# Tuning a nanobody against Hcp

The starting design is a nanobody (VHH) modelled against Hcp, the type VI secretion system tube protein, from Planctomycetota. Its CDR1 and CDR3 loops meet two exposed loop regions of the target, while CDR2 reaches across neighbouring strands.

Target sequence: MTRRSKGSKRPPRLVDVRPQRRTITFREERNSIMAVYLKFDSIDGACTDKGYEKWVMASNYNVLGTRQLMTSAGGGAQTSAERTTGSTVLGPIEAVMNTDKSTAKLLAHTFGGKMVKKVEIAETTTVGGKSELNNHFELSDVLLTLIQIGGDGRGNQQTRVLMMPTKIKHKYQEIDPKDGSLKGTVEGEYDSEAKVAK

Starting nanobody: QVQLQESGGGLVQPGGSLRLSCAASGFTLSRYMMRWYRQAPGEEREFVAFIDAFSSRINYADSVKGRFTISRDNGKNTLYLQMNSLKPEDTAVYFCVAIFSNDNESWGQGTQVTVSS

The two are predicted to dock like this:
């Protein structure tokens, strides 16, 4: 059973009378900081981070695609060829972002059925004071199929969207969390209109 | 040690062209976001152009769109700014900037561009 965890936004102030220096004693400290940004083409967000000005700061994203495996009548094992003939569904892709000035336009696009030509998701890792692009998605011809706007009256405002693109490009850079060195780069893409993967 | 060295500035007539170079040492230029800024006397620094780390995302200030082109040569670890159709308003010191994070950036010393007849 899964349930949403409700976290307190603010732990007690530093009235901790028992300082503990060894709460993380046996695991090597990571020197990396992660951030997630989204850019909706022609829609400006409130981000001021350098290189991501007018993007939308995000707390999480989730990329979903599925392939249905077709079973033989009678439920027997599939051949390798049968396993590759199922249909593919790209999306929905979820993002949870800070509510900002982009939200009104995103709401209008969602309810008006207006597509966004391109949406980028950028995930960065900062190691040793240097920020590296770790994970990048480019979504094409994006239909927003859900927008959910919530606030807690304490300044925590978040906007959740579901996105259905026709094409996705993914680029991943493996960054060593200790020193920020590039260990490798891989790419992939899928075009649902052409039903072509590369 | 991170260093950025601009060059290629000079005096040019209106309508002319210049190509600025920014040689980087101490880091791999292609891994980081890079910018050009400019500053005219008595003015604040003004954004000119931006190039992303490993995607082809490129942005320009409206005042230079269509006239200036940012690029880089990874083999030479060098950033460029091609400036065409120069106007007297483009007169400024031009700075190359490497953005390592929101709180960590490195600037070159600048190169003077003067556009006058």
């Amino acid at each position: 059973m899964t349930r949403r965890s409700k976290g307190s936004k603010r732990p007690p102030r530093l009235v901790d009378v028992r300082p503990q220096r060894r709460t993380i004693t046996f695991r090597e400290e990571r020197n990396s900081i992660m951030a997630v940004y989204l850019k909706f083409d022609s829609i400006d967000g409130a981000c001021t981070d350098k290189g991501y000005e007018k993007w939308v700061m995000a707390s999480n994203y989730n990329v979903l695609g599925t392939r249905q495996l077709m079973t033989s009548a009678g439920g027997g094992a599939q051949t390798s060829a049968e396993r590759t003939t199922g249909s593919t569904v790209l999306g929905p892709i979820e993002a949870v972002m800070n509510t900002d000035k982009s939200t009104a336009k995103l709401l209008a696009h969602t309810f008006g059925g207006k597509m966004v030509k391109k949406v980028e998701i950028a995930e960065t890792t900062t190691v040793g004071g240097k920020s590296e692009l770790n994970n990048h998605f480019e979504l094409s011809d994006v239909l927003l199929t859900l927008i959910q706007i919530g606030g807690d009256g304490r300044g925590n405002q978040q906007t959740r969207v579901l996105m259905m693109p026709t094409k996705i490009k993914h680029k991943y850079q493996e960054i060593d969390p200790k020193d920020g060195s590039l260990k490798g780069t891989v790419e992939g893409e899928y075009d649902s209109e052409a039903k072509v993967a590369k | 040690q991170v260093q950025l060295q601009e060059s290629g500035g000079g005096l040019v007539q209106p309508g002319g062209s210049l190509r600025l170079s920014c040689a980087a040492s101490g880091f791999t230029l292609s891994r980081y976001m890079m910018r050009w800024y400019r500053q005219a006397p008595g003015e604040e620094r003004e954004f000119v152009a931006f190039i992303d780390a490993f995607s082809s995302r490129i942005n320009y200030a409206d005042s230079v769109k269509g006239r200036f082109t940012i690029s880089r040569d990874n083999g030479k670890n060098t950033l460029y700014l091609q400036m065409n159709s120069l106007k007297p308003e483009d007169t400024a010191v031009y700075f190359c900037v490497a953005i390592f994070s929101n709180d960590n950036e490195s600037w070159g010393q600048g190169t003077q561009v003067t556009v006058s007849s």

All structures and outcomes here are computed predictions, not measurements. Numbering is sequential along each chain, with no antibody scheme.

Binder R31, R35 and E105 form salt bridges with target E132, E53 and K50, respectively. Binder F54 rests on target L133, H136, K171 and Q173. The working design is the best so far, initially this one, and all mutations are in the binder.

## Mutant 1

Q: Which is predicted to bind more tightly, M33→P + A53→P + F100→L or the working design?

A: Neither; they look equivalent, so the working design stays. P33 in CDR1 loses target Y52, and P53 in CDR2 makes no steady contact. L100 in CDR3 gives up packing on target K130 but keeps its backbone hydrogen bond to S131. Binder R57 gains a salt bridge with target E120, perhaps offsetting the losses.

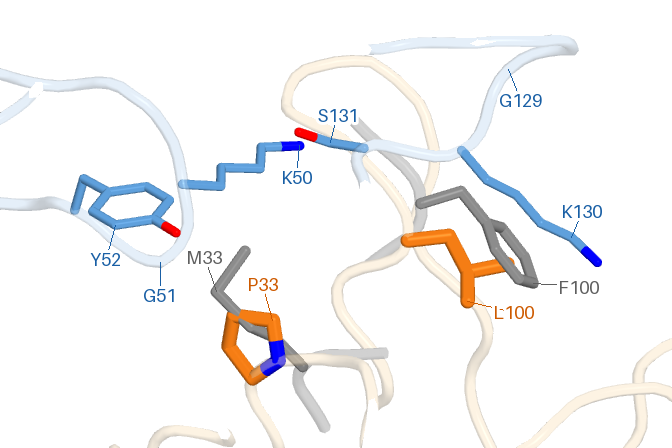
F100→L and M33→P near target G51, Y52, K130 and S131, with old side chains gray, new ones orange and target residues blue. Dashes in these pictures mark polar contacts in a single prediction; the text follows the consensus of the predictions, so the two can differ.

## Mutant 2

Q: Going by predicted binding, would I regret ordering M33→P + S56→V + F100→L?

A: Probably; it fares far worse, with no reliable pose. Binder S56 in CDR2 has no steady contact to lose, so the contacts offer no explanation. Relative to mutant 1, this both adds V56 and lacks P53, and either could matter.

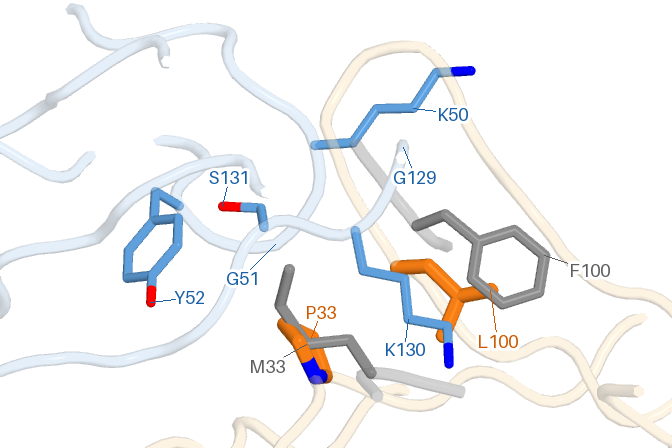
F100→L and M33→P near target G51, Y52, K130 and S131.

## Mutant 3

Q: True or false: R31→N + M33→P + F100→L weakens predicted binding.

A: True, and the pose is uncertain. Binder R31 in CDR1 pairs with target E132, hydrogen-bonds to the G180 backbone and lies against L182. Short, neutral asparagine is unlikely to do all that, though it is not tested alone.

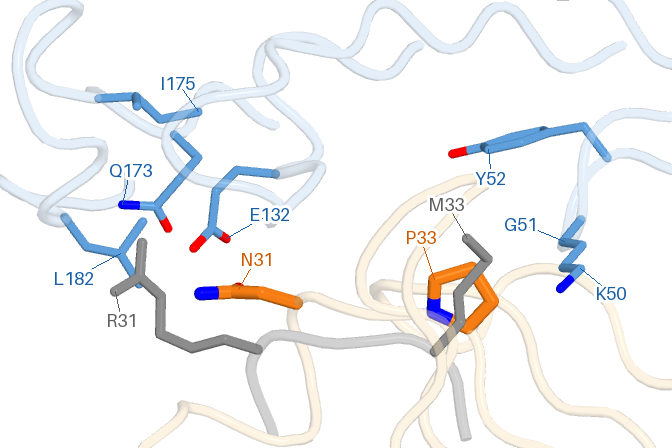
R31→N and M33→P near target G51, Y52, E132 and L182.

## Mutant 4

Q: Does the model favor F50→Q + D52→M + A53→P + F100→L or the working design?

A: The mutant, which becomes the working design. In CDR2, M52 replaces an aspartate lacking steady contacts and nestles against target Y52 and W55, while P53 settles on target L133. Q50 only grazes target G51, and L100 keeps the backbone bond to target S131. Binder R57 shifts to pair with target D41 and E120. Covering aromatic surface with flexible, nonpolar methionine plausibly helps, but the credit is shared.

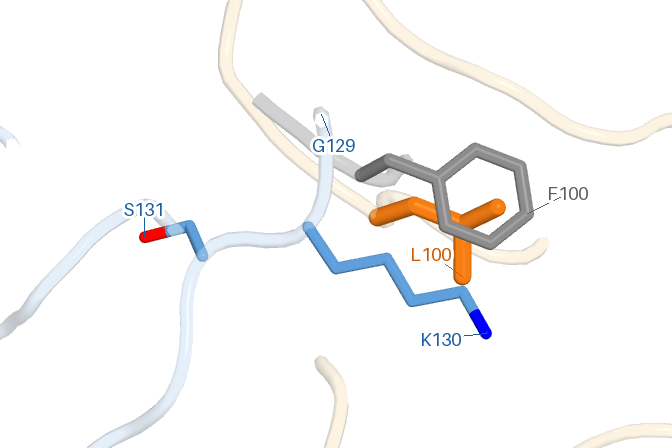
F100→L beside target G129, K130 and S131.

## Mutant 5

Q: Would I regret S56→A + E105→M, judging by modelled binding?

A: Probably; it drops sharply and has no dependable pose. In the working design, S56 hydrogen-bonds to target K118, and E105 in CDR3 forms a salt bridge with target K50. Neither nonpolar replacement can serve those lysines in the same way, a likely cost.

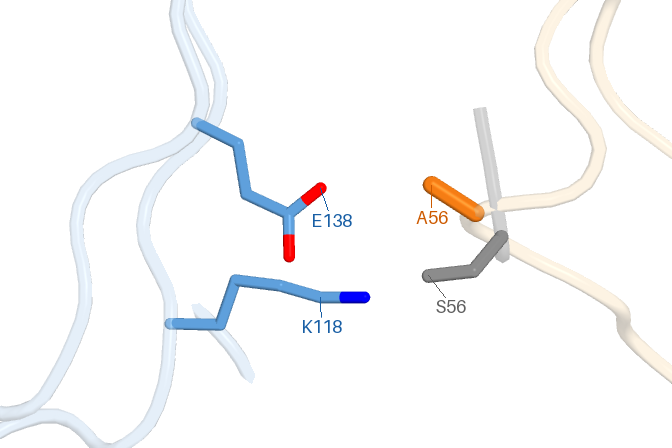
S56→A, laid onto the earlier design's pose, near target K118 and E138.

## Mutant 6

Q: True or false: R31→T + P53→L + I99→Y + N102→F is expected to bind less tightly.

A: True, by a wide margin, and its placement is unclear. Threonine cannot keep R31's bridge to target E132, and leucine reshapes the contact with L133. In CDR3, I99 and N102 both meet target K50, where aromatic rings may be too bulky.

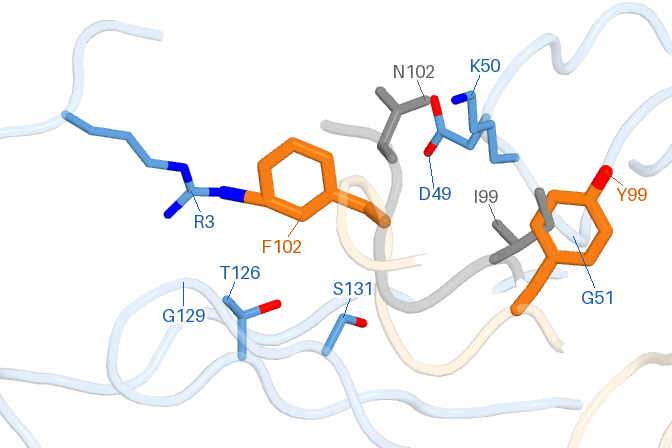
N102→F and I99→Y near target D49, K50 and G51.

## Mutant 7

Q: Which has the tighter predicted binding, G26→T + R35→K + S55→T + I99→T or the working design?

A: The working design, by far; the mutant finds no convincing pose. Binder R35 pairs with target E53, S55 hydrogen-bonds to E120, I99 leans on K50, and G26 brushes K130. Lysine has less reach than arginine, and threonine less nonpolar surface than isoleucine, so small losses may add up.

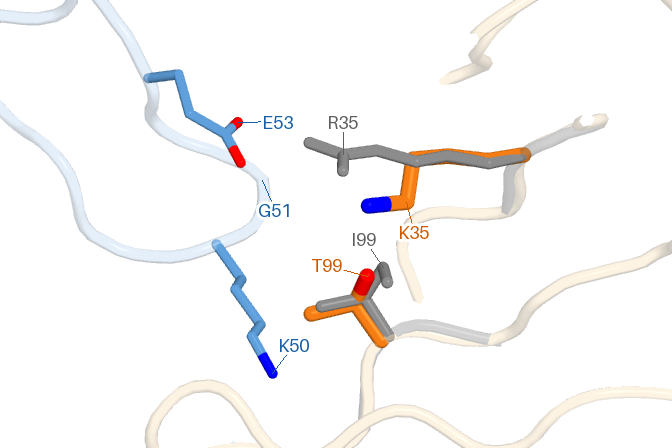
R35→K and I99→T, laid onto the earlier design's pose, near target K50, G51 and E53.

## Mutant 8

Q: Is F54→M + R57→D + S101→G an order I'd regret, on predicted binding?

A: Probably; it is much worse, with no trustworthy pose. Aspartate puts negative charge where R57 pairs with target D41 and E120, suggesting repulsion. The mutant also removes F54's ring from target L133, K171 and Q173, and S101's hydrogen bond to the target G129 backbone.

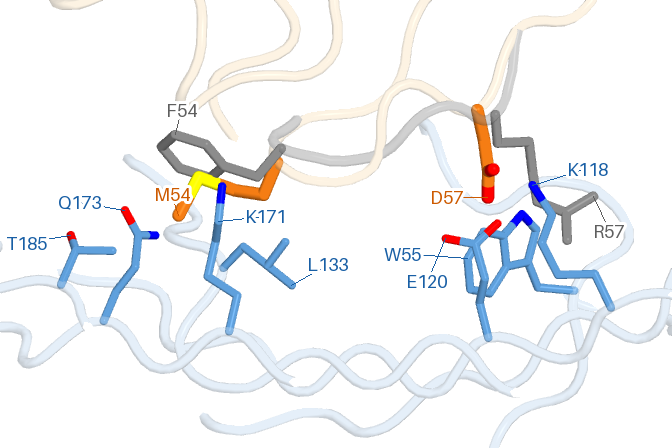
R57→D and F54→M, laid onto the earlier design's pose, near target E120, L133, K171 and Q173.

## Mutant 9

Q: True or false: S30→K + S55→D + S56→V lowers predicted affinity.

A: False; predicted binding tightens, and this becomes the working design. V56 trades serine's hydrogen bond to target K118 for packing on L133, H136 and K171. Binder F54 moves off target L133, gaining L182 and a backbone bond to K171. D55 loses the bond to target E120, and K30 in CDR1 makes no steady contact. The new packing may explain the gain, but V56 also appears in mutant 2, so context seems to matter.

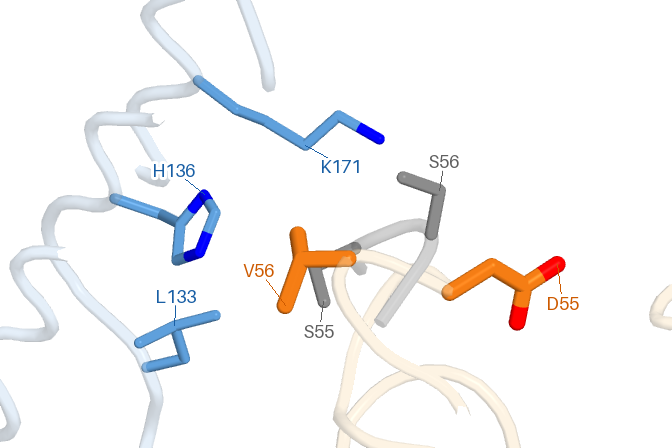
S56→V and S55→D near target L133, H136 and K171, with the old binder laid onto the new pose.

## Mutant 10

Q: Between M33→S + N102→K and the working design, which is modelled to bind more tightly?

A: The mutant, and both mutations carry forward. S33 gives up methionine's packing on target G51 and Y52. K102 still lies against target D49 and bonds backbone to backbone with K50. A positive charge near D49 could help, but no salt bridge appears, and the contacts do not explain the gain.

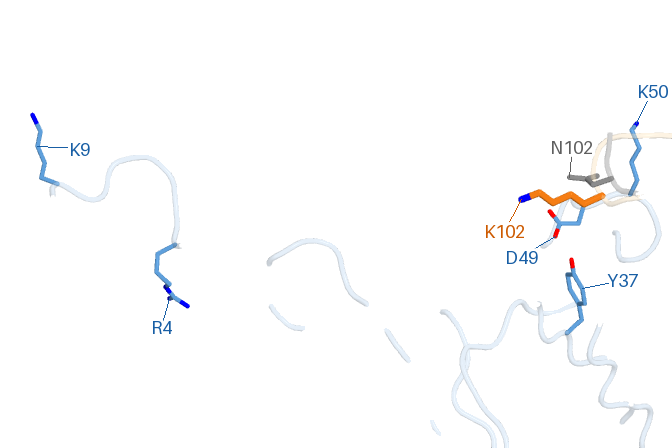
N102→K near target Y37, D49 and K50.

## Mutant 11

Q: Would the binding prediction make me regret G26→D + F27→R + L100→Y + N104→I?

A: Probably; it gets worse. D26 gains a salt bridge with target K130, and Y100 packs on that same lysine. However, R27 makes no steady contact, I104 only skims target G129, and binder K102 loses its backbone bond to target K50. The extra grip on K130 may not repay a disturbed CDR3.

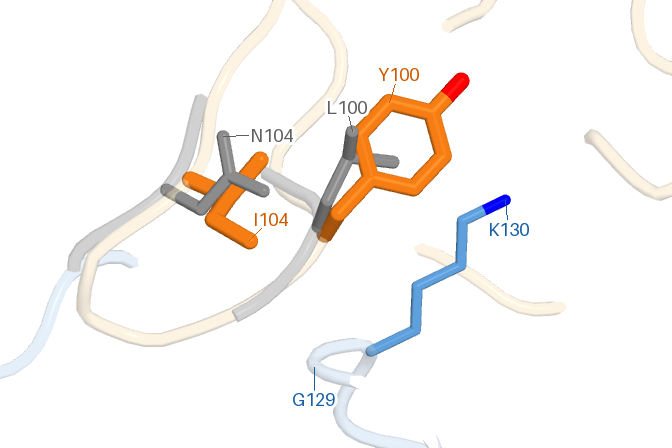
L100→Y and N104→I near target G129 and K130.

## Mutant 12

Q: True or false: F27→Y + R57→D binds less tightly in the model.

A: True. R57 pairs with target E120 while sitting near the like charge of K118. D57 reverses this, pairing with K118 but crowding E120. Y27 loses a faint touch on target K130. Together with mutant 8, this suggests arginine suits position 57 better, though neither isolates it.

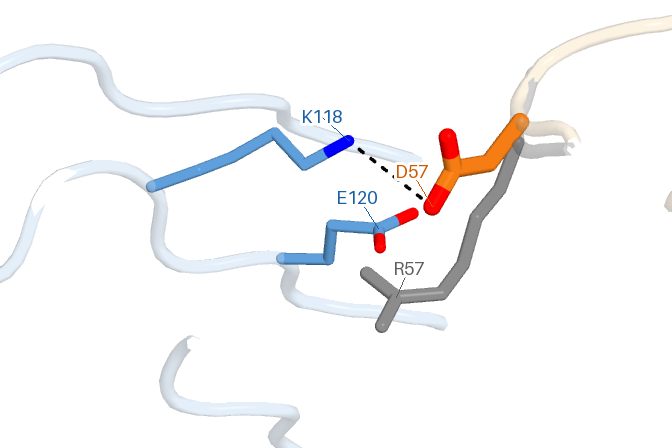
R57→D near target K118 and E120, with the old binder laid onto the new pose.

## Mutant 13

Q: Which should bind more tightly by prediction, V56→L + K102→I or the working design?

A: The working design, by a large margin; the mutant's pose is unresolved. V56 fits against target L133 and H136, where leucine may be too long. Isoleucine puts a branched, nonpolar group beside acidic target D49. Either could be responsible.

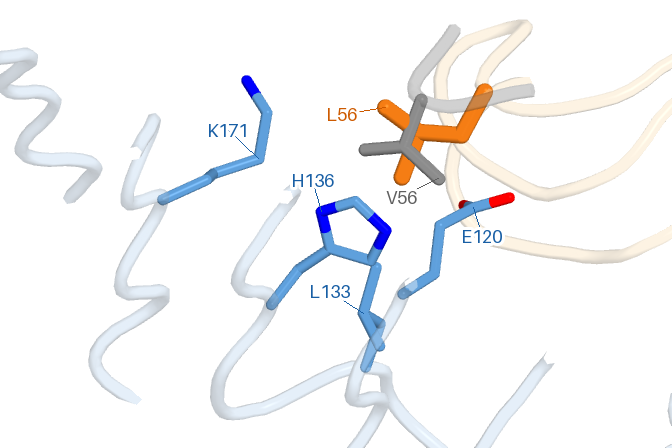
V56→L near target E120, L133, H136 and K171.

## Mutant 14

Q: Would I regret Y32→D + V56→M + K102→Y, as far as computed binding goes?

A: Probably; it falls steeply, without a settled pose. Y32 in CDR1 packs on target K130 and E132 and hydrogen-bonds to E132, which aspartate would be expected to repel. M56 lengthens the side chain facing target L133 and H136, and Y102 brings a ring toward D49.

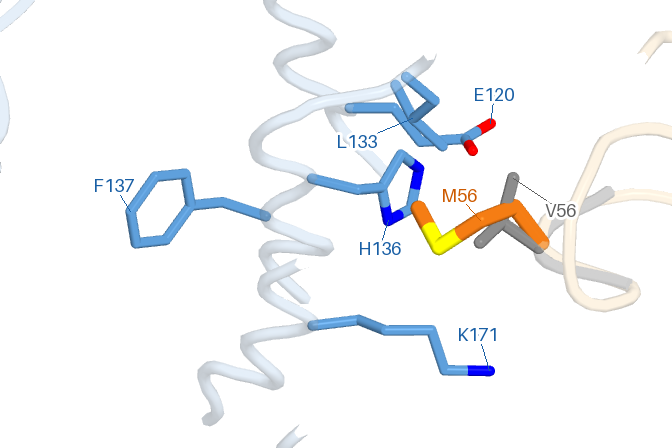
V56→M, laid onto the earlier design's pose, near target L133, H136 and K171.

## Mutant 15

Q: True or false: L100→I + K102→N reduces predicted binding.

A: True, so the working design stays. I100 keeps the backbone bond to target S131 and adds packing on K130. N102 retains lysine's contacts with target D49 and K50. The contacts do not account for the decline, although mutant 10 also hints at a preference for K102.

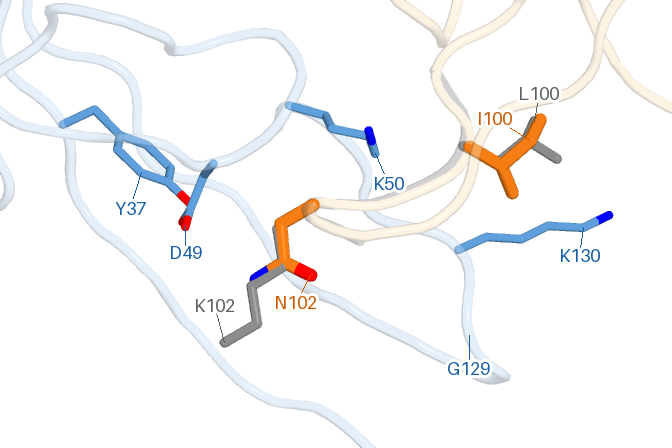
K102→N and L100→I near target D49, K50, G129 and K130.

## The final design

The best design is mutant 10, predicted to bind far better than the start, with a confidently modelled interface. It carries S30→K + M33→S + F50→Q + D52→M + A53→P + S55→D + S56→V + F100→L + N102→K.

Final nanobody: QVQLQESGGGLVQPGGSLRLSCAASGFTLKRYSMRWYRQAPGEEREFVAQIMPFDVRINYADSVKGRFTISRDNGKNTLYLQMNSLKPEDTAVYFCVAILSKDNESWGQGTQVTVSS

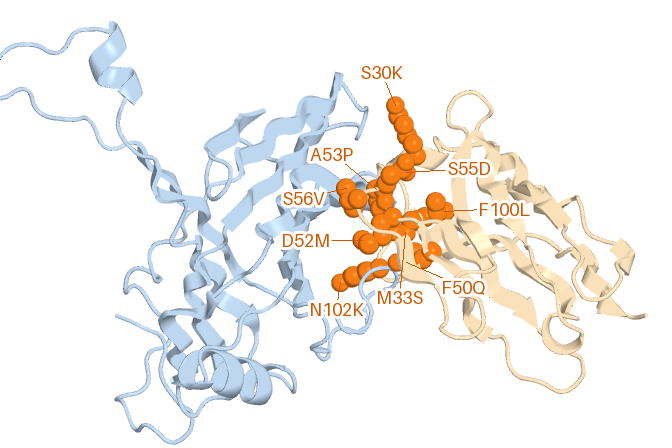
The final complex, with the target pale blue, the binder pale orange and side chains that differ from the start as orange spheres.

## What this target wants

Because the mutations come in groups, each preference is an inference. The predictions favor matched charges: binder R31, R35, R57 and E105 facing target E132, E53, E120 and K50, respectively, with Y32 also bonding to E132.

In CDR2, they favor fitted nonpolar side chains: M52 on target Y52 and W55, P53 and compact V56 around target L133, and aromatic F54 on target Q173 and L182. In CDR3, they favor I99 against target K50, with L100 and K102 making backbone bonds to target S131 and K50.

They argue against removing those charges, placing aspartate at binder 32 or 57, lengthening the side chain at 56, or using isoleucine or aromatics at 102. An added contact alone does not ensure better predicted binding.